# Fitting a helical minibinder to a bacterial HIT domain-containing protein

The site on this bacterial HIT domain-containing protein poses a mixed chemical problem. Nonpolar side chains lie among lysines, acidic residues and loops with exposed backbone, so a binder must cover the greasy surface while accommodating the polar groups beside it. The structures described here come from modelling, and every effect on binding is a prediction based on those models, with nothing measured.

Target sequence: MPDCLFCKIARKEFGSAVIYENGDVLAFLDINPRAPGHAMVVSRTHSETLLDLPDEALAPLFEGVKTVTAMLERALAPDGFTIGINHGKASGQAVDHLHVHVIPRFTGDGGGSIHTVVSPAKERGWNANGASHLRSPNPQAKSEAHPPKEALEEMAARIRKAQ

Starting binder, 88 residues: MEELYNIIKKYLPNVDEFDRDEFFTGISAIMYYLSDIKDEEKLRKDFRMLFLNKVKIYAPDMSEEEKDKFFNEIFEYFLKELEEERNQ

Here is the predicted structure of the unmutated complex.
Amino acid sequence: MPDCLFCKIARKEFGSAVIYENGDVLAFLDINPRAPGHAMVVSRTHSETLLDLPDEALAPLFEGVKTVTAMLERALAPDGFTIGINHGKASGQAVDHLHVHVIPRFTGDGGGSIHTVVSPAKERGWNANGASHLRSPNPQAKSEAHPPKEALEEMAARIRKAQ
Amino acid sequence: MEELYNIIKKYLPNVDEFDRDEFFTGISAIMYYLSDIKDEEKLRKDFRMLFLNKVKIYAPDMSEEEKDKFFNEIFEYFLKELEEERNQ
Repeated sequence: MPDCLFCKIARKEFGSAVIYENGDVLAFLDINPRAPGHAMVVSRTHSETLLDLPDEALAPLFEGVKTVTAMLERALAPDGFTIGINHGKASGQAVDHLHVHVIPRFTGDGGGSIHTVVSPAKERGWNANGASHLRSPNPQAKSEAHPPKEALEEMAARIRKAQ
Repeated sequence: MEELYNIIKKYLPNVDEFDRDEFFTGISAIMYYLSDIKDEEKLRKDFRMLFLNKVKIYAPDMSEEEKDKFFNEIFEYFLKELEEERNQ
């Protein structure tokens, strides 16, 4: 899929708030940020999911994730991170190019842990395979527009400058 | 953004609300990243390709006629938003 949105971003066909890049990865700020500095790390190798990523690209991707996490730590001094991948349609993967979210966490931010992403299995029935009618809508679908591009670029510049 | 959501609901009324919301999020991202393209022919071509990829995932059985109508409404909304933004 050479024409996917993130491939086009990696080829610099669109402006984006890039904070880190090397020959294997690109990292840029999420346009639906859940926190200041919420970033995505993508492999320059196009793969839709983790299962499609060639094994030799695994280490470069997660070295990039580690680098970006350290950059955000220095720039923003968060109290922690949530790092994760939405794999496939049921998990809300909106772009078919593997991307790893790095979300700075701050004490009092009101967020939960990974355990809040899906209702507890006890409430759904231990063996219920997708038969539950409890699917949470994406609340961002009805929210305000994305941050202005200059606001994201200001955050990206802050992160880069702190290195 | 209410207008964009209403267009999507019009053409995807029977798609699960979670999937409809994710479709909205994807279209909104396309609009965000492509907004700097000045050449309208290139903008339309790139947008249409990315839009059709989303339709294939979320509504694979949609007819070609309905895809065209859906795209035209979405793209006209996008052009209107671009003109309003650039005139401010």

The binder presents mainly its second and third helices to the target. Each mutant is built on the best design so far and compared with it.

## F24->W

Binder F24, in helix 2, rests against target A141. With tryptophan here the design ranks about the same, and the mutation is dropped. The larger ring only grazes target Q140, A141, K142 and E144, apparently finding no pocket to fill.

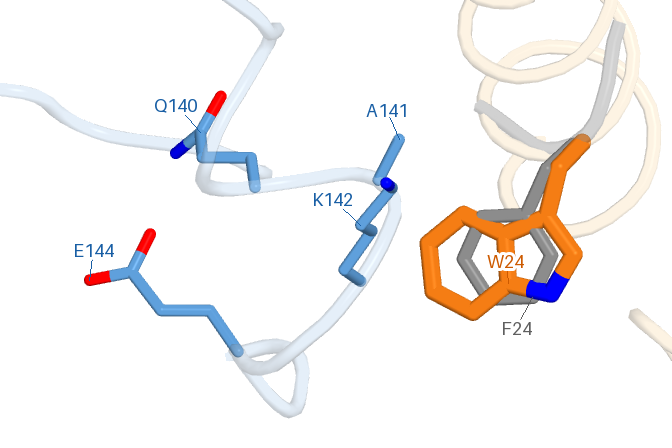
F24->W beside target Q140, A141, K142 and E144, with the old side chain gray, the new one orange and target residues blue. Only one of the repeated predictions is pictured each time, with dashes for its possible hydrogen bonds; the description keeps to bonds found in a majority of the models.

## I74->L

Binder I74 lies in helix 4 and has no lasting contact with the target. Predicted affinity is essentially unchanged, so isoleucine stays. Leucine makes no steady contact either, as expected for a conservative swap away from the interface.

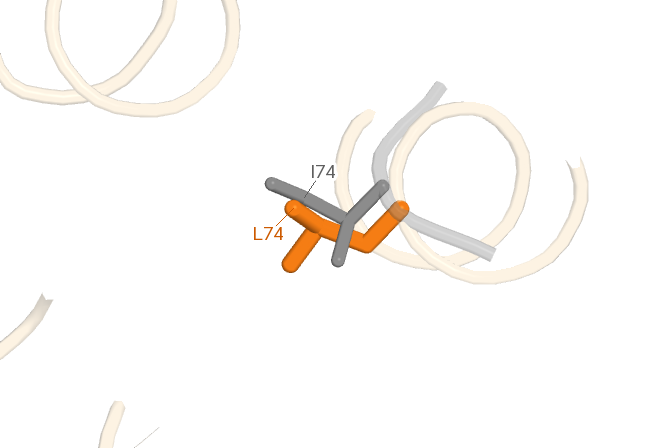
I74->L, with no target residue near enough to draw.

## T25->S and M49->L

In the binder, T25 of helix 2 hydrogen-bonds to target N138, and M49 of helix 3 leans on target D3. The mutant ranks level with the starting design and is set aside. Both replacements only brush the target, which suggests that neither original contact contributes much.

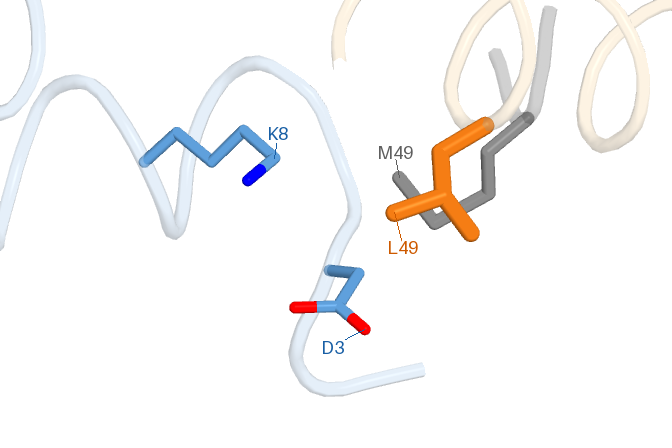
M49->L near target D3 and K8.

## Y5->Q

Binder Y5, in helix 1, lies against target K142. The mutation is computed to be neutral and is not kept. Glutamine hardly reaches the lysine, while binder I57 gains contact with target K89. The aromatic ring seems dispensable.

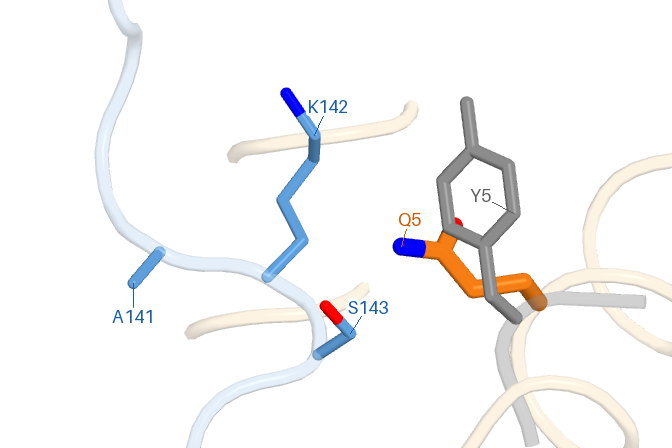
Y5->Q near target A141, K142 and S143.

## T25->V and D46->N

Binder T25 has its hydrogen bond to target N138, while D46, in helix 3, just skims target K8. The pair is predicted to bind no better or worse, and neither is retained. V25 trades the hydrogen bond for contact with target A141, and N46 hydrogen-bonds to target K8 and touches F14. Again the threonine hydroxyl looks optional.

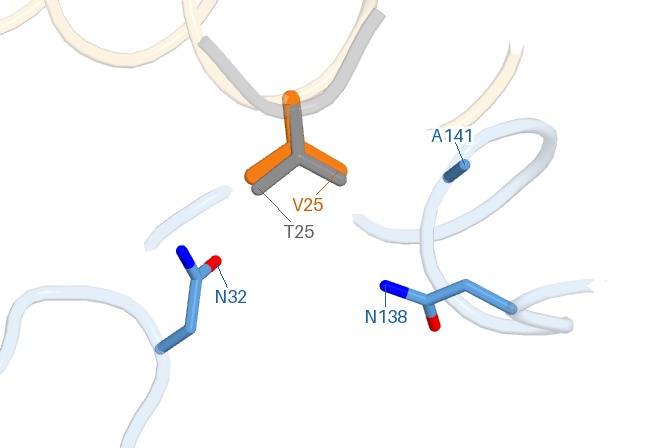
T25->V among target N32, N138 and A141.

## F18->T and T25->L

Binder F18, in helix 2, covers target A90, G92 and R135, and T25 bonds to target N138. This mutant ranks far lower and is rejected. The model cannot place it reliably, so its contacts cannot be read. Loss of the ring, crowding by leucine or both could be responsible.

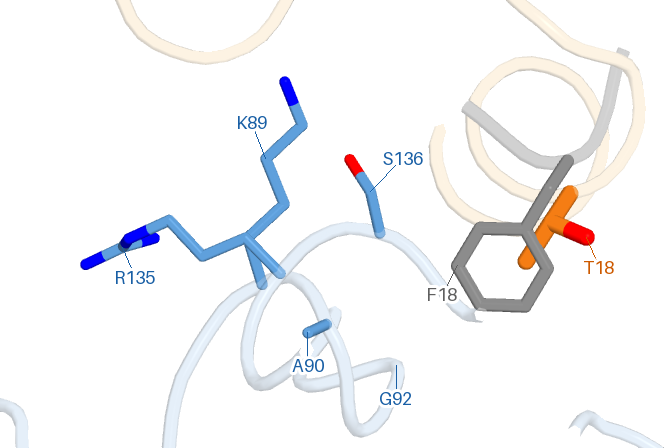
F18->T with target K89, A90, G92, R135 and S136.

## N53->Q and I57->K

Both binder positions are in helix 3, where N53 only grazes target M1, and I57 target K89 and D96. Predicted affinity increases, and the mutant becomes the best design so far. Q53 hydrogen-bonds to the backbone of target D3. K57 lies along target K89 and D96, forms a salt bridge with D96 and hydrogen-bonds to the Q93 backbone. The longer side chains probably reach polar partners that the old ones could not, though their contributions cannot be separated.

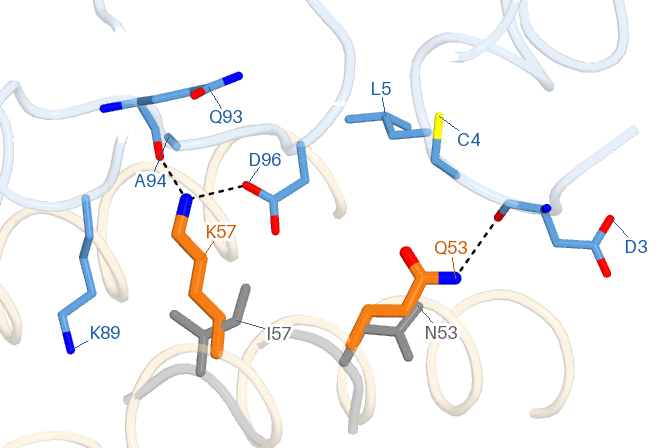
I57->K and N53->Q with target D3, C4, L5, K89, Q93, A94 and D96.

## E22->Q and D46->E

Binder E22, in helix 2, sits against target G92, and D46 now has no steady partner. The pair is computed to be favorable, and both mutations are carried forward. Q22 keeps the glycine contact without the charge. E46, longer by a methylene, forms a salt bridge with target K8, although it also approaches the like-charged E13. The added reach may explain the gain, as may neutralizing position 22.

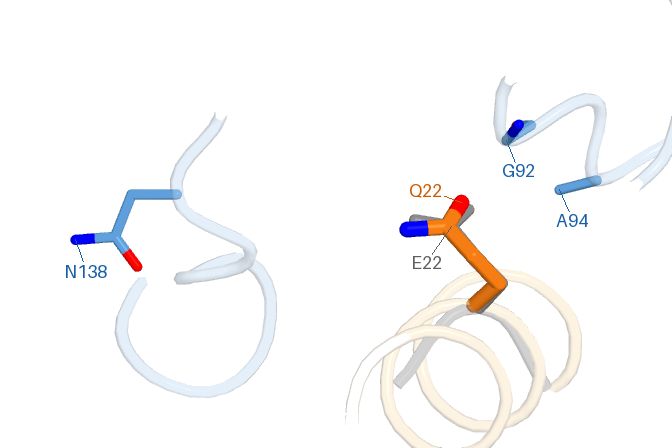
E22->Q near target G92, A94 and N138.

## A29->M and N72->D

Binder A29, in helix 2, lightly touches target I31 and H146, while N72 in helix 4 is off the interface. The ranking scarcely moves, and the best design so far stands. M29 extends to target L5, F6, I31 and V95, and D72 finds no steady partner. The contacts do not explain why this extra nonpolar coverage brings no gain.

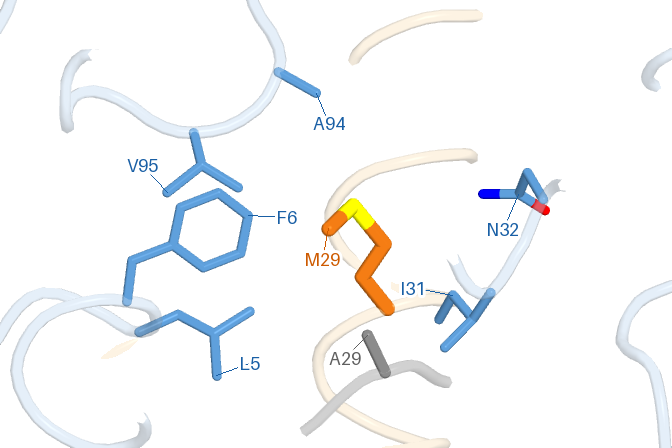
A29->M among target L5, F6, I31, N32, A94 and V95.

## S28->T and E46->W

Binder S28, in helix 2, hydrogen-bonds to target H146, and E46 pairs with target K8. Together the mutations are predicted to destabilize the complex, and they are discarded. T28 keeps the hydrogen bond and adds contact with the histidine, whereas W46 gives up the salt bridge and rests on target F14. The lost charge pair is the likelier cause.

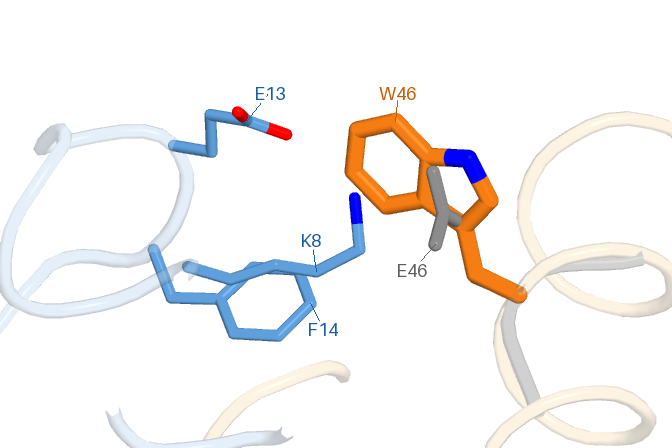
E46->W beside target K8, E13 and F14.

## Y32->Q and D36->E

Binder Y32, in helix 2, nestles against target I31, H146 and K149, with a backbone hydrogen bond to K149. D36, in the following loop, forms a salt bridge with that lysine. Predicted affinity decreases sharply, so both original residues stay. Q32 retains only target I31, E36 loses its partner, and binder S28 no longer bonds to target H146. Ring and short carboxylate may together hold this part of the target in place.

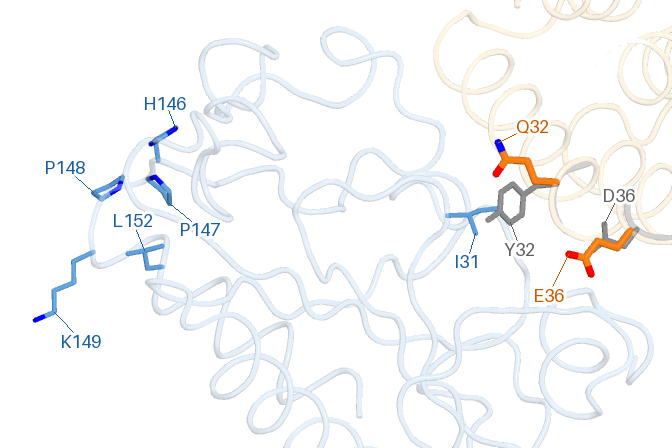
Y32->Q with target I31, H146, P147, P148, K149 and L152.

## Y33->F and L34->G

In binder helix 2, Y33 sits among target L5, I9, F14, S16 and I31, and L34 touches target F14. The mutant is predicted to bind worse and is not adopted. F33 keeps the tyrosine's contacts and adds target F28, but G34 has little hold on target F14. Glycine, which also tends to weaken helices, is the more plausible cause, though the missing hydroxyl could matter.

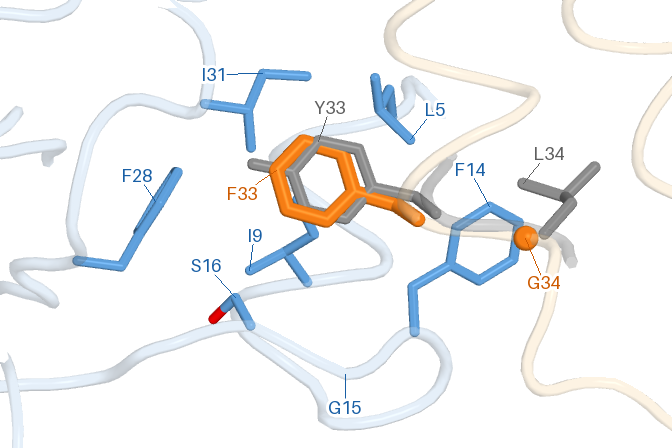
Y33->F and L34->G with target L5, I9, F14, G15, S16, F28 and I31.

## L34->T

Here binder L34, the neighbor of target F14, changes alone. The mutation is predicted to stabilize the complex and joins the best design so far. Threonine still touches target F14, so the contacts do not account for the gain. A smaller, partly polar side chain may suit this spot while preserving the contact that glycine largely loses.

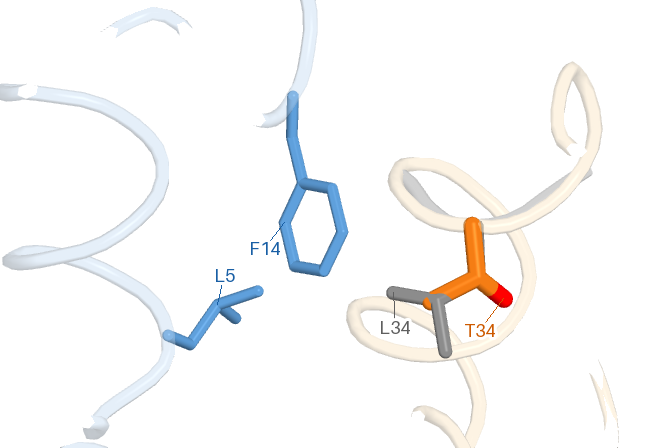
L34->T near target L5 and F14.

## Y32->W and K57->D

Binder Y32 lies against target I31, H146 and K149, and K57 pairs with target D96. The combination is computed to be strongly unfavorable and goes no further. W32 preserves the tyrosine's contacts and adds target L152. D57 instead puts negative charge beside target D96, and the salt bridge between binder D19 and target K89 disappears. Charge reversal probably dominates, but tryptophan is not tested alone.

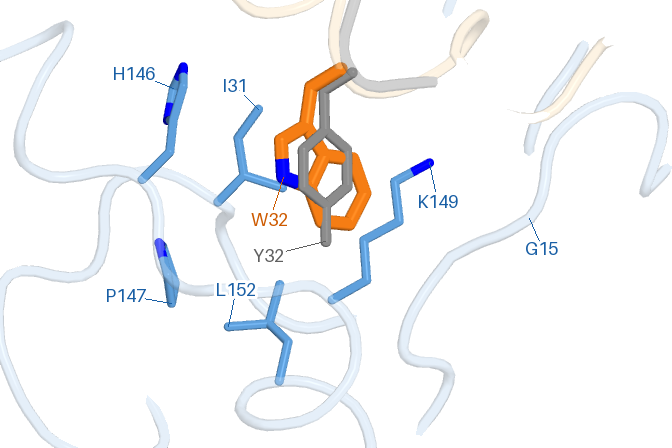
Y32->W with target G15, I31, H146, P147, K149 and L152.

## F18->G and R44->K

Binder F18 covers target A90 and G92, while R44 in helix 3 has no steady target contact. The mutant ranks lower, and neither mutation is kept. G18 merely brushes target R135, and K44 remains off the interface. Losing the ring is the likely cause, consistent with the earlier mutant carrying F18->T.

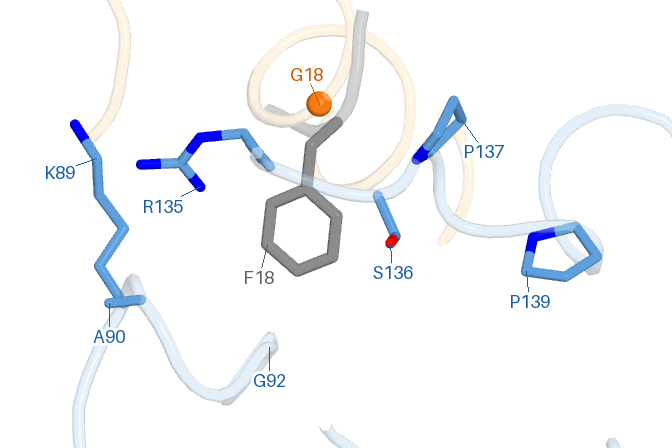
F18->G with target K89, A90, G92, R135, S136, P137 and P139.

## What the target asks of a binder

The best design overall carries E22->Q, L34->T, D46->E, N53->Q and I57->K. It ranks far higher than the starting design, and its interface is modelled with confidence.

Final binder: MEELYNIIKKYLPNVDEFDRDQFFTGISAIMYYTSDIKDEEKLRKEFRMLFLQKVKKYAPDMSEEEKDKFFNEIFEYFLKELEEERNQ

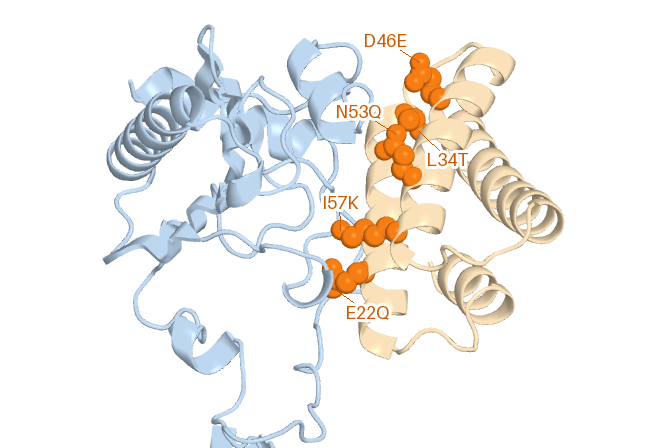
The final complex, with the target pale blue, the binder pale orange and side chains that differ from the start shown as orange spheres.

The predictions favor aromatic side chains along binder helix 2: F18 over target A90 and G92, Y32 against target I31, H146 and K149, and Y33 in the patch around target L5, I9 and F14. Binder L50 helps cover that patch, and at position 34 threonine is preferred to leucine.

Around these contacts, the models favor complementary charges of suitable length: binder K57 for target D96, E46 for target K8, D36 for target K149 and D19 for target K89. Binder S28 offers a hydroxyl to target H146. The glutamines at 22 and 53 arrive only in paired mutations, so their own value is uncertain.

The predictions argue against an acid at binder position 57, removal of the ring at 18 or 32, glycine at 34 and tryptophan at 46, although each is tested alongside another mutation. Added bulk at 24 or 29 brings no predicted gain.